Designing a minibinder against a Liquidambar formosana protein

The target is a pectinesterase inhibitor domain-containing protein from Liquidambar formosana.

Target sequence: MKSLMSLTTIFLLISQFSVLADDNLIEKTCKQTPFYDLCVATLQNDSRSTSGNVPALGGIMVDAVAVKATELLHHIQELLKGTTDPKVKRSLKECASIYHAVRDADVPQATQAFAFGNYKFAEQAMNDAANEADTCQSKFVRSPLTVSNKNEHDLATVAASIAKFLL

Starting binder sequence: MSSRYKDPDGGISEEAWERLDALKFAIKATIRLRQDVASLGDGGEFDDILDDLDAAKDALKSAHRRLYEALAA

Backbone model:
Amino acid sequence: MKSLMSLTTIFLLISQFSVLADDNLIEKTCKQTPFYDLCVATLQNDSRSTSGNVPALGGIMVDAVAVKATELLHHIQELLKGTTDPKVKRSLKECASIYHAVRDADVPQATQAFAFGNYKFAEQAMNDAANEADTCQSKFVRSPLTVSNKNEHDLATVAASIAKFLL
Amino acid sequence: MSSRYKDPDGGISEEAWERLDALKFAIKATIRLRQDVASLGDGGEFDDILDDLDAAKDALKSAHRRLYEALAA
């Protein structure tokens, strides 16, 4: 059954070419952002990127912002259990309020704006989320959230940059 | 009375998106107000007020989602 093996081999090669074409869109899109490596890693790790267009890649990045906000909220709750310094405790509670705003307001608006093609409002919502990550970071002299806040800021900035590219 | 929420091409107008954006800021303001009230004390004396602010936030999230769905229809 030599012809069956040949067709299977051709199909596998075609499938690999489709993956490479998707990687080209991801690379082209991420070159428009200030965090190329983060952008590429995030999109390549999501199976929806293989059949997406540029607005869909923007939506995937907004989802990553939401996931990181949820992780930040869980981390903040764990830190609050062990924190006795009133100033640090207040700053952690303010950060929890910030990341609830990201998840409950910024993310839903950016997701809807990418889906409907209103990229100005997607960009504005993700810029707000990036600024809110910086605001949380500024609440501390020695932040226990430095790495996580930077990661959230950078993810939101990538999403905003993709929205700006689509204008 | 032709303040339409659709652009001539069928997309959601910028004016309509400004209403969605206003709801986004109202959600954020309610979350911030909840934290401000909570910071007045930790003895539970404001729990009913905090519950009301949580319900207000949830109502605003529902309004934002429902307005988007209506505009996108």
């Amino acid at each position: 059954m030599k012809s069956l093996m040949s067709l299977t081999t051709i199909f596998l090669l075609i499938s690999q070419f489709s993956v490479l074409a998707d990687d080209n869109l991801i690379e082209k899109t991420c070159k428009q952002t200030p965090f190329y490596d983060l952008c590429v890693a995030t999109l390549q790790n999501d199976s929806r990127s293989t059949s997406g267009n540029v607005p869909a890649l923007g939506g995937i990045m907004v989802d990553a912002v939401a996931v990181k906000a949820t992780e930040l909220l869980h981390h903040i709750q764990e830190l609050l259990k062990g924190t006795t310094d009133p100033k640090v405790k207040r700053s952690l509670k303010e950060c929890a309020s910030i990341y609830h705003a990201v998840r409950d307001a910024d993310v839903p608006q950016a997701t809807q704006a990418f889906a409907f093609g209103n990229y100005k409002f997607a960009e504005q919502a993700m810029n707000d989320a990036a600024n809110e990550a910086d605001t949380c970071q500024s609440k501390f002299v020695r932040s226990p959230l430095t790495v996580s806040n930077k990661n959230e800021h950078d993810l939101a900035t990538v999403a905003a940059s993709i929205a700006k590219f689509l204008l | 009375m032709s303040s339409r929420y659709k652009d001539p091409d069928g997309g959601i107008s910028e004016e309509a998106w400004e209403r969605l954006d206003a709801l986004k800021f109202a959600i954020k303001a309610t979350i911030r107000l909840r934290q401000d009230v909570a910071s007045l004390g930790d003895g539970g004396e404001f729990d009913d007020i905090l519950d009301d602010l949580d319900a207000a936030k949830d109502a605003l999230k529902s309004a934002h989602r429902r307005l988007y769905e209506a505009l996108a229809a």

Nothing here is measured; every structure and every outcome is a computed prediction.

1. What does Ala72Asn do to binding, given that the binder's Ala72, on helix 2, rests against the target's Phe116? The predicted effect is negative. Asn72 still meets Phe116, but the binder's Asp21 leaves the target's Phe121. A polar amide may suit an aromatic ring less well than a methyl group does. The starting design remains the baseline, the best so far.

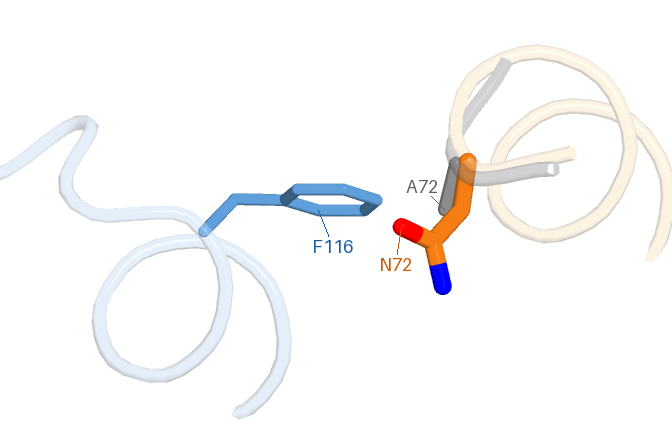
Ala72Asn beside the target's Phe116, with the old side chain gray, the new one orange and the target blue. Each close-up shows one of several predicted models, with close polar atoms joined by dashes; the text goes by what most predictions agree on, which may be fewer bonds.

2. On helix 1, Trp17 lies against the target's Gln112, Ala113, Asn118 and Phe121, Phe25 grazes its Asp128, and Ile27 meets its Asp104 and Ala105. Would Trp17Val + Phe25Arg + Ile27Asn be worth keeping? No, predicted binding declines sharply. The binder cannot be placed reliably, so its contacts are unknown. Removing so much nonpolar surface at once is a plausible cause.

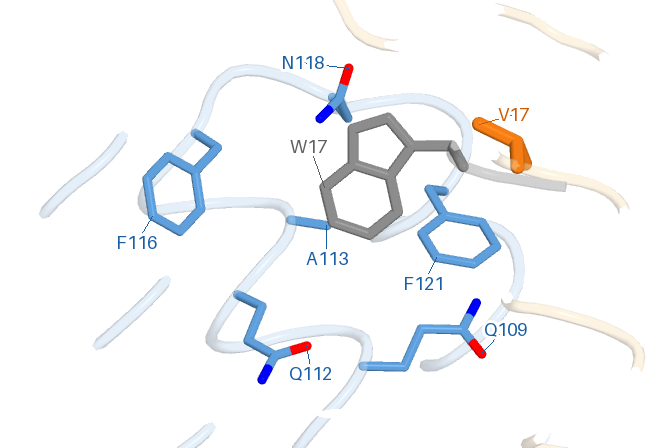
Trp17Val with the target's Gln109, Gln112, Ala113, Phe116, Asn118 and Phe121.

3. The binder's Asp21 hydrogen-bonds to the target's Gln109 and touches its Phe121. Does Asp21Gln bind better? No, it is predicted to bind worse. Gln21 keeps the hydrogen bond but loses Phe121, suggesting that the short aspartate fits this spot better.

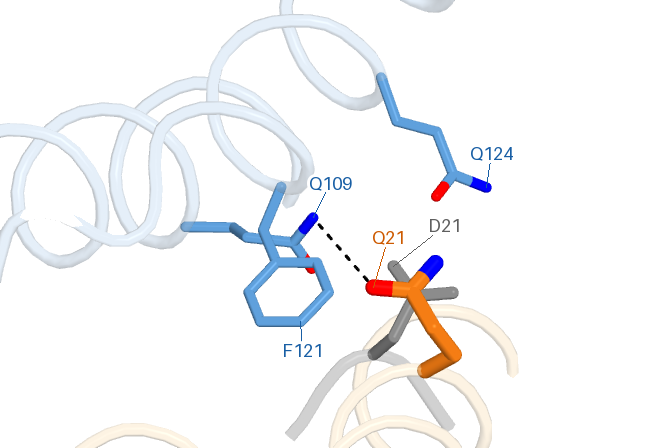
Asp21Gln with the target's Gln109, Phe121 and Gln124.

4. Gln35 touches the target's Lys93 and Ser97, Ala70 has no lasting partner, and Ala72 meets the target's Phe116. Do we keep or toss Gln35Tyr + Ala70Glu + Ala72Asn? Toss it; modelled binding worsens. Tyr35 lies along the target's Ala96, Ser97 and His100, hydrogen-bonding to the histidine, while the binder's Ile12, Trp17 and Asp21 lose some packing. Ala72Asn, already unfavorable alone, may contribute.

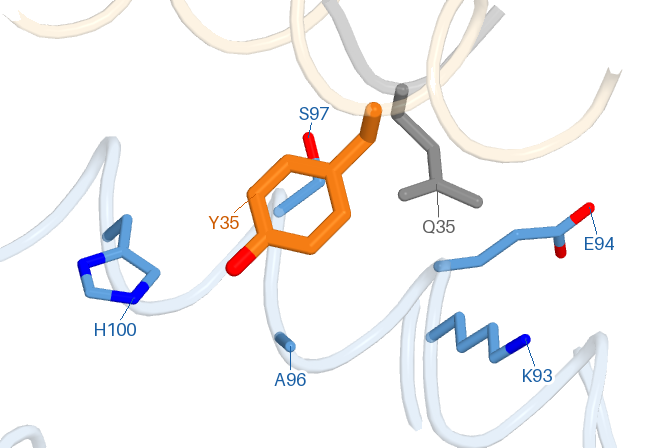
Gln35Tyr with the target's Lys93, Glu94, Ala96, Ser97 and His100.

5. Gln35 sits against the target's Lys93 and Ser97, Tyr68 meets its Gln112, and Asp58 makes no stable contact. Does Gln35Tyr + Asp58Glu + Tyr68Met give the target a stronger partner? Yes, a stronger one is predicted, and it becomes the baseline. Tyr35 spans the target's Lys93, Glu94 and Ser97, and Met68 reaches both its Gln112 and Phe116. The binder's Arg32 gains a salt bridge to Glu94, and Trp17 now touches the target's Gln109. Fuller packing at both ends of the interface probably helps, though no swap can take sole credit.

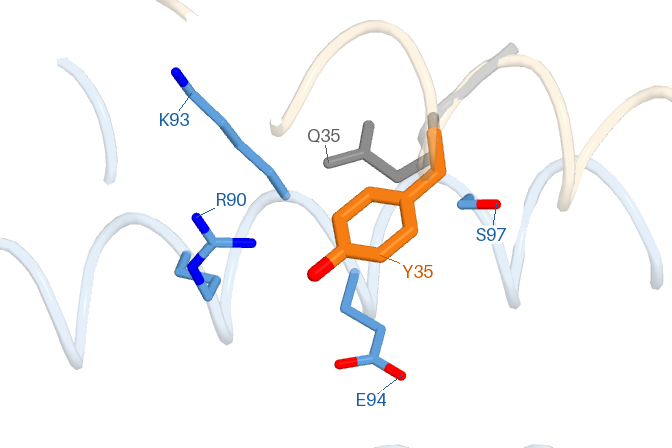
Gln35Tyr with the target's Arg90, Lys93, Glu94 and Ser97.

6. What is the effect of Ile27Leu, where the binder's isoleucine presses on the target's Asp104 and Ala105? Strongly negative, by prediction. Leu27 retains only Ala105, and the contacts just gained by the binder's Trp17, Arg32 and Met68 disappear. These side chains are isomers, so shape is the likely issue: isoleucine branches next to the backbone, and leucine one carbon farther out.

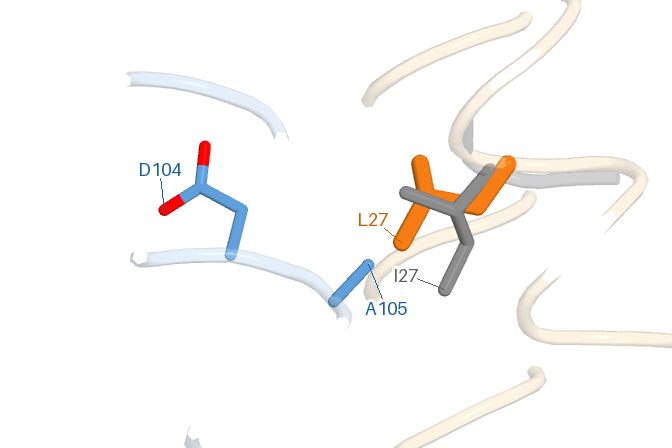
Ile27Leu with the target's Asp104 and Ala105.

7. Lys28 forms salt bridges with the target's Asp106, Asp128 and Glu132, Tyr35 covers its Lys93, Glu94 and Ser97, and Ala72 meets its Phe116. Is Lys28Arg + Tyr35Asn + Ala72Val worth adopting? No, computed binding falls steeply. Arg28 misses Asp128, Asn35 reaches only Ser97, and Val72 stays on Phe116. A poorer fit among the acids and the missing tyrosine ring could both matter.

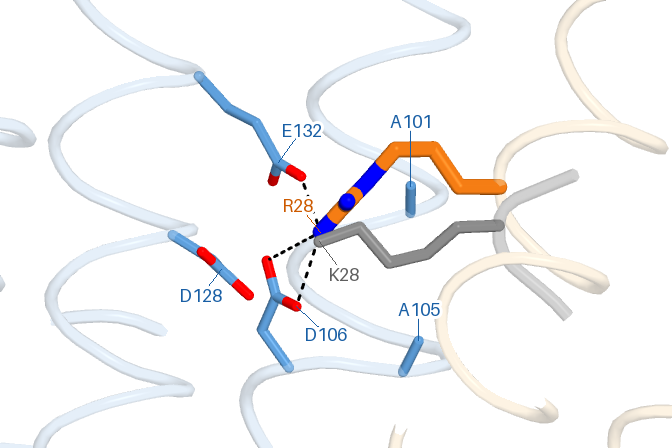
Lys28Arg with the target's Ala101, Ala105, Asp106, Asp128 and Glu132.

8. Trp17 packs broadly and hydrogen-bonds to the target's Asn118, Ile31 sits on its Ser97, His100 and Ala101, and Ala72 on its Phe116. Does Trp17Met + Ile31Tyr + Ala72Gly improve binding? No, it is expected to bind far worse. The binder shifts: Met17 touches only the target's Lys120 and Phe121, Tyr31 hydrogen-bonds to its Asp104, and Gly72 leaves Phe116. Methionine probably cannot replace the broad indole, and glycine tends to loosen helices.

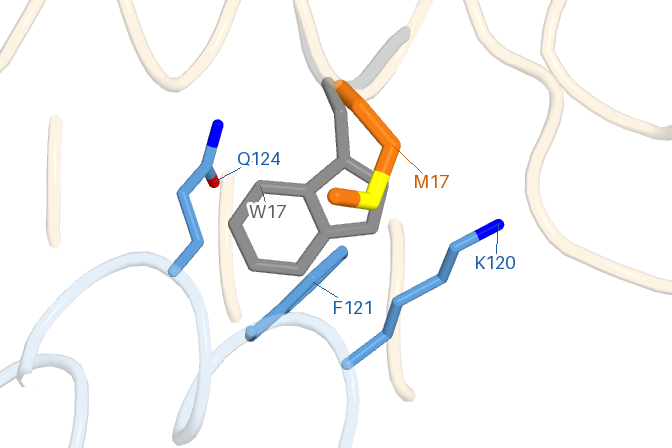
Trp17Met with the target's Lys120, Phe121 and Gln124, the old binder overlaid on the new pose.

9. The binder's Glu14 pairs with the target's Lys120 and leans on its Phe121. Should Glu14Leu stay or go? It goes; predicted binding worsens. Leu14 keeps Phe121 but cannot form a salt bridge, and the backbone hydrogen bond from the binder's Ile12 to the target's Asn118 is lost too. The charge pair may steady this end of the interface.

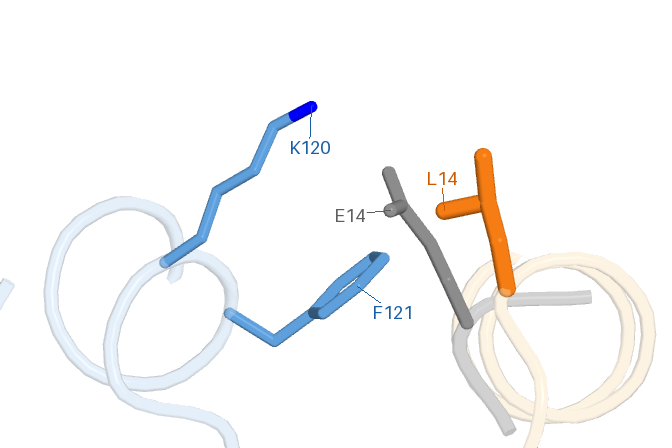
Glu14Leu with the target's Lys120 and Phe121.

10. Ile12, in a binder loop, holds the target's Phe116 and Asn118, Ile27 its Asp104 and Ala105, and Tyr35 its Lys93, Glu94 and Ser97. Does Ile12Thr + Ile27Asn + Tyr35Glu make a stronger partner? No, a much weaker one is predicted. Thr12 and Asn27 only graze the target, and Glu35 keeps just Ser97. These polar side chains seem to give up packing without gaining bonds in return.

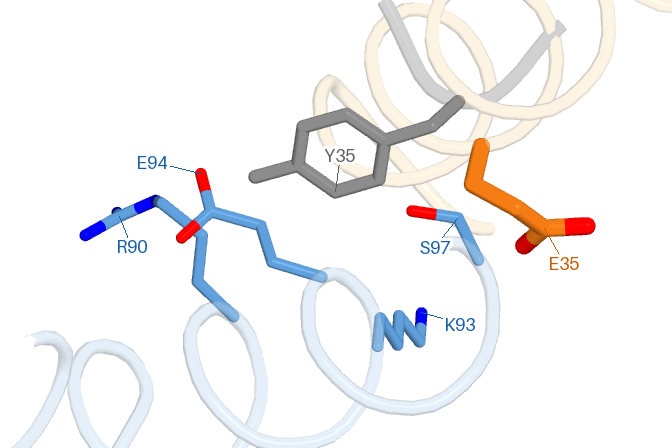
Tyr35Glu with the target's Arg90, Lys93, Glu94 and Ser97.

11. Lys24 pairs with the target's Asp128, Ile27 touches its Asp104 and Ala105, and Tyr35 lies around its Glu94. How does Lys24Leu + Ile27Lys + Tyr35Asn affect binding? Very negatively, as computed. No dependable arrangement of the complex emerges, so we can only suspect the combined loss of a salt bridge and nonpolar packing.

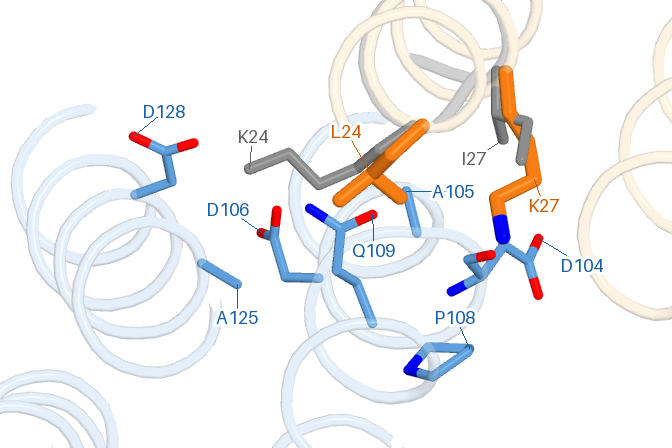
Lys24Leu + Ile27Lys overlaid on the earlier design's pose, with target residues including Asp104, Ala105, Asp106 and Asp128.

12. Asp21 contacts the target's Gln109 and Phe121, Lys28 its Asp106, Asp128 and Glu132, and Ala72 its Phe116. Would Asp21Glu + Lys28Arg + Ala72Gln earn a place? No, predicted binding declines greatly. Glu21 still bonds to Gln109 but brings its negative charge near Asp128, Arg28 misses Asp106, and Gln72 stays on Phe116. Repulsion and incomplete charge pairing are likely contributors.

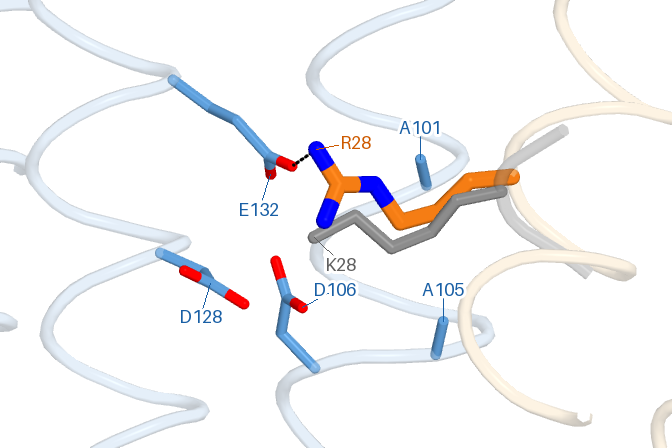
Lys28Arg with the target's Ala101, Ala105, Asp106, Asp128 and Glu132.

13. Does Glu14Lys, reversing the binder's charge against the target's Lys120 and Phe121, raise binding? No, modelled binding drops. Lys14 finds no lasting partner, and the binder's Ile12 lets go of the target's Phe116 and Asn118. As with leucine here, the missing salt bridge is the likely cost, which new contacts elsewhere do not repay.

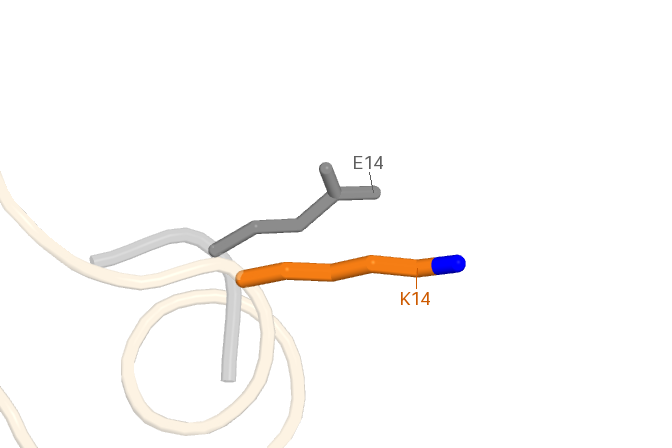
Glu14Lys, the old binder overlaid on the new pose, with no target residue near enough to draw.

14. The binder's Lys24 lies on the target's Ala105 and Gln109 and pairs with its Asp128. Keep or toss Lys24Arg? Keep it; predicted binding improves, and this design becomes the baseline. Arg24 preserves those contacts, adding packing against the target's Ala125 and a salt bridge to its Asp106. The longer side chain, with its broad guanidinium group, probably spans the aspartates more easily.

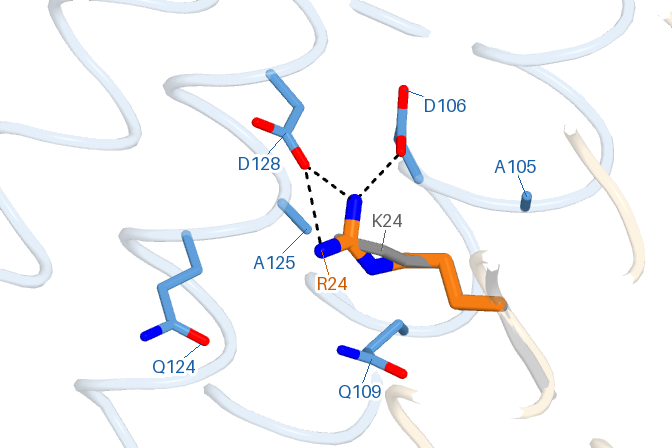
Lys24Arg with the target's Ala105, Asp106, Gln109, Gln124, Ala125 and Asp128.

15. Ile12 holds the target's Phe116 and Asn118, Glu18 touches its Phe121, and Leu20 brushes its Gln109. Would the target find a stronger partner in Ile12Leu + Glu18Leu + Leu20Asp? No, a far weaker one, by prediction. The binder moves, putting Leu12 and Asp20 on Phe121, leaving Leu18 without a steady partner and parting its Glu14 from the target's Lys120. The rearranged packing may disturb this whole end.

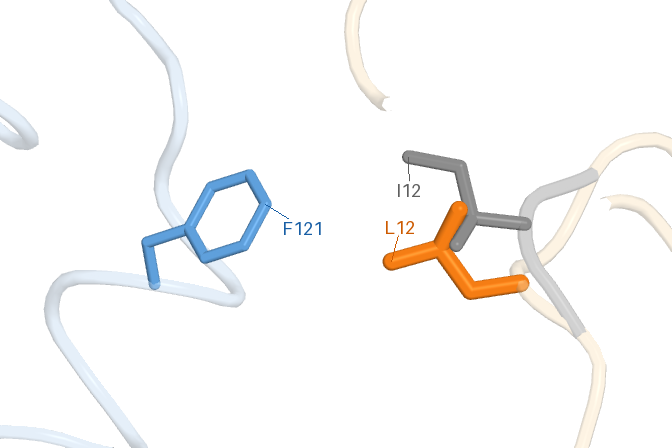
Ile12Leu with the target's Phe121, the old binder overlaid on the new pose.

16. Glu18 meets the target's Phe121, Arg24 bridges its Asp106 and Asp128, and Ile31 sits on its Ser97, His100 and Ala101. What effect does Glu18Phe + Arg24Lys + Ile31Phe have? A large negative one is predicted. Phe18 keeps Phe121, and Lys24 keeps the bridges but loses the target's Ala125. Phe31 extends to the target's Asp104, which loses its salt bridge to the binder's Lys57. Crowding by that ring may add to the cost of restoring lysine.

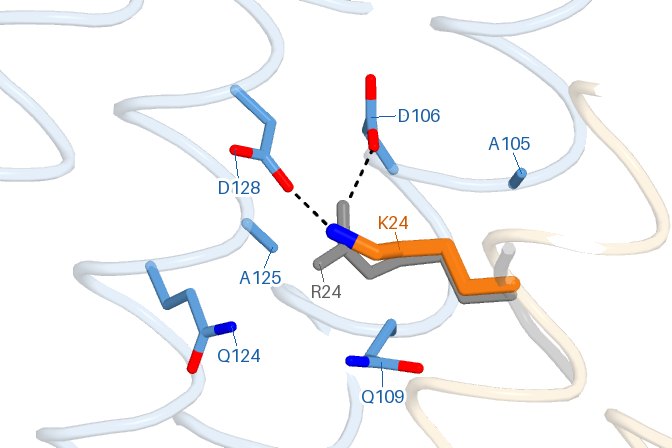
Arg24Lys with the target's Ala105, Asp106, Gln109, Gln124, Ala125 and Asp128.

17. Asp21 contacts the target's Gln109 and Phe121, Lys57 pairs with its Asp104, and Ala72 rests on its Phe116. Is Asp21Thr + Lys57Tyr + Ala72Leu worth carrying forward? No, computed binding declines steeply. Thr21 loses Phe121, Tyr57 trades the salt bridge for a hydrogen bond and packing, and Leu72 stays on Phe116. The binder's His64 also loses its hydrogen bond to Gln109, so weaker polar anchoring may be involved.

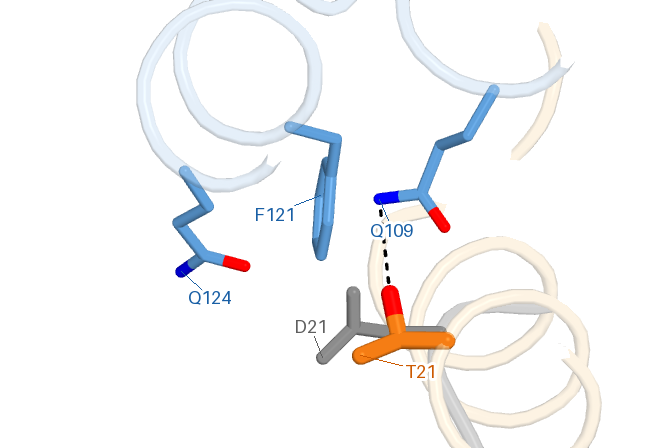
Asp21Thr with the target's Gln109, Phe121 and Gln124.

18. Glu18 touches the target's Phe121, Phe25 skims its Asp128, and Ile27 presses on its Asp104 and Ala105. Does Glu18Asp + Phe25Ile + Ile27Thr bind better? No, predicted binding stays about the same, and the baseline stands. Asp18 and Ile25 make only glancing contact, and Thr27 keeps Ala105. Leucine also lost Asp104, so that contact cannot explain why it fared so much worse. Threonine may be tolerated because it branches as isoleucine does, though the other swaps could compensate.

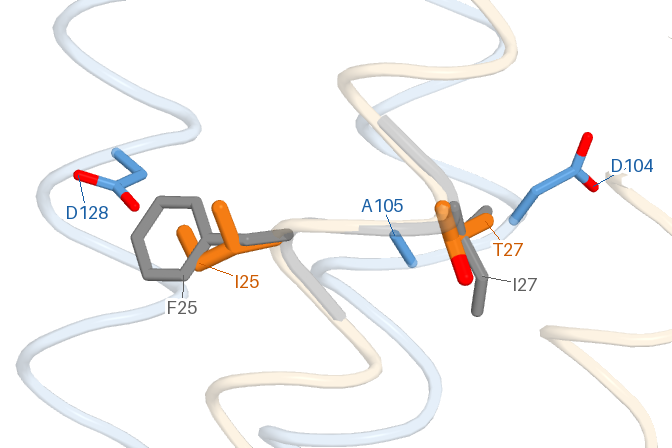
Ile27Thr + Phe25Ile with the target's Asp104, Ala105 and Asp128.

19. The binder's Ile12 rests on the target's Phe116 and makes a backbone hydrogen bond to its Asn118. Does Ile12Leu alone yield a stronger partner? No, a weaker one is predicted. Leu12 gives up that bond and Phe116 to lie against the target's Asn118 and Phe121, while the binder's Glu14 and Glu18 lose Phe121. Isoleucine's shape seems to help seat the loop.

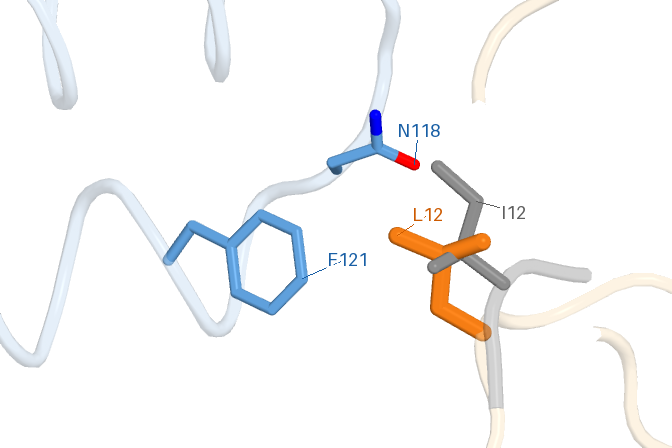
Ile12Leu with the target's Asn118 and Phe121, the old binder overlaid on the new pose.

The best overall is design 14, which carries Lys24Arg + Gln35Tyr + Asp58Glu + Tyr68Met. It is predicted to bind far better than the start, through a confidently modelled interface.

Final binder sequence: MSSRYKDPDGGISEEAWERLDALRFAIKATIRLRYDVASLGDGGEFDDILDDLDAAKEALKSAHRRLMEALAA

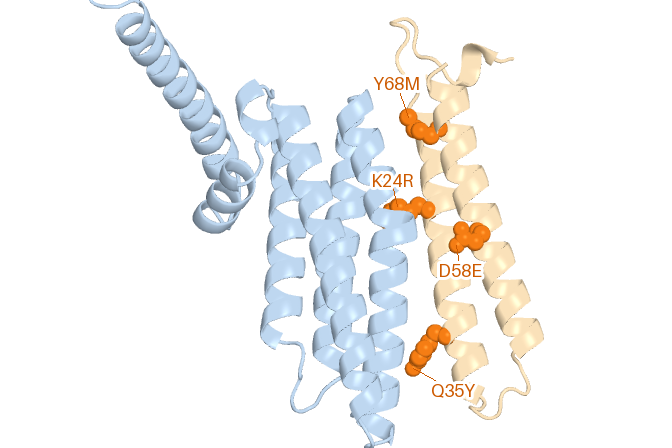
The final complex, target pale blue and binder pale orange, with side chains that differ from the start as orange spheres.

So what does this target want? At its acidic center, the predictions favor positive charge: binder Arg24 and Lys28 against the cluster of Asp106, Asp128 and Glu132, and binder Lys57 and Lys61 against Asp104. Arginine helps at 24, but at 28 it appears only in much poorer combinations.

Around the target's Phe116, Asn118 and Phe121, they favor nonpolar packing from the binder's Ile12, Trp17, Met68 and a small Ala72. Nearby, an acidic Glu14 suits the target's Lys120, and a short Asp21 joins His64 in hydrogen-bonding to its Gln109. Farther along helix 1, the favored design has Ile27 and Ile31 over the target's Ala105 and Ala101, with Tyr35 and Arg32 at its Glu94. The support for Tyr35 and Met68 comes only from a joint change, and binder positions 18 and 25 appear more forgiving.

The predictions argue against leucine at binder position 12 or 27, losing the acid at 14, glutamine at 21 and asparagine at 72. Less certainly, since these swaps come in groups, they also disfavor shrinking Trp17 or Tyr35, an aromatic ring at 31, removing the positive charge at 24 or 57, and bringing an acid close to the target's Asp128.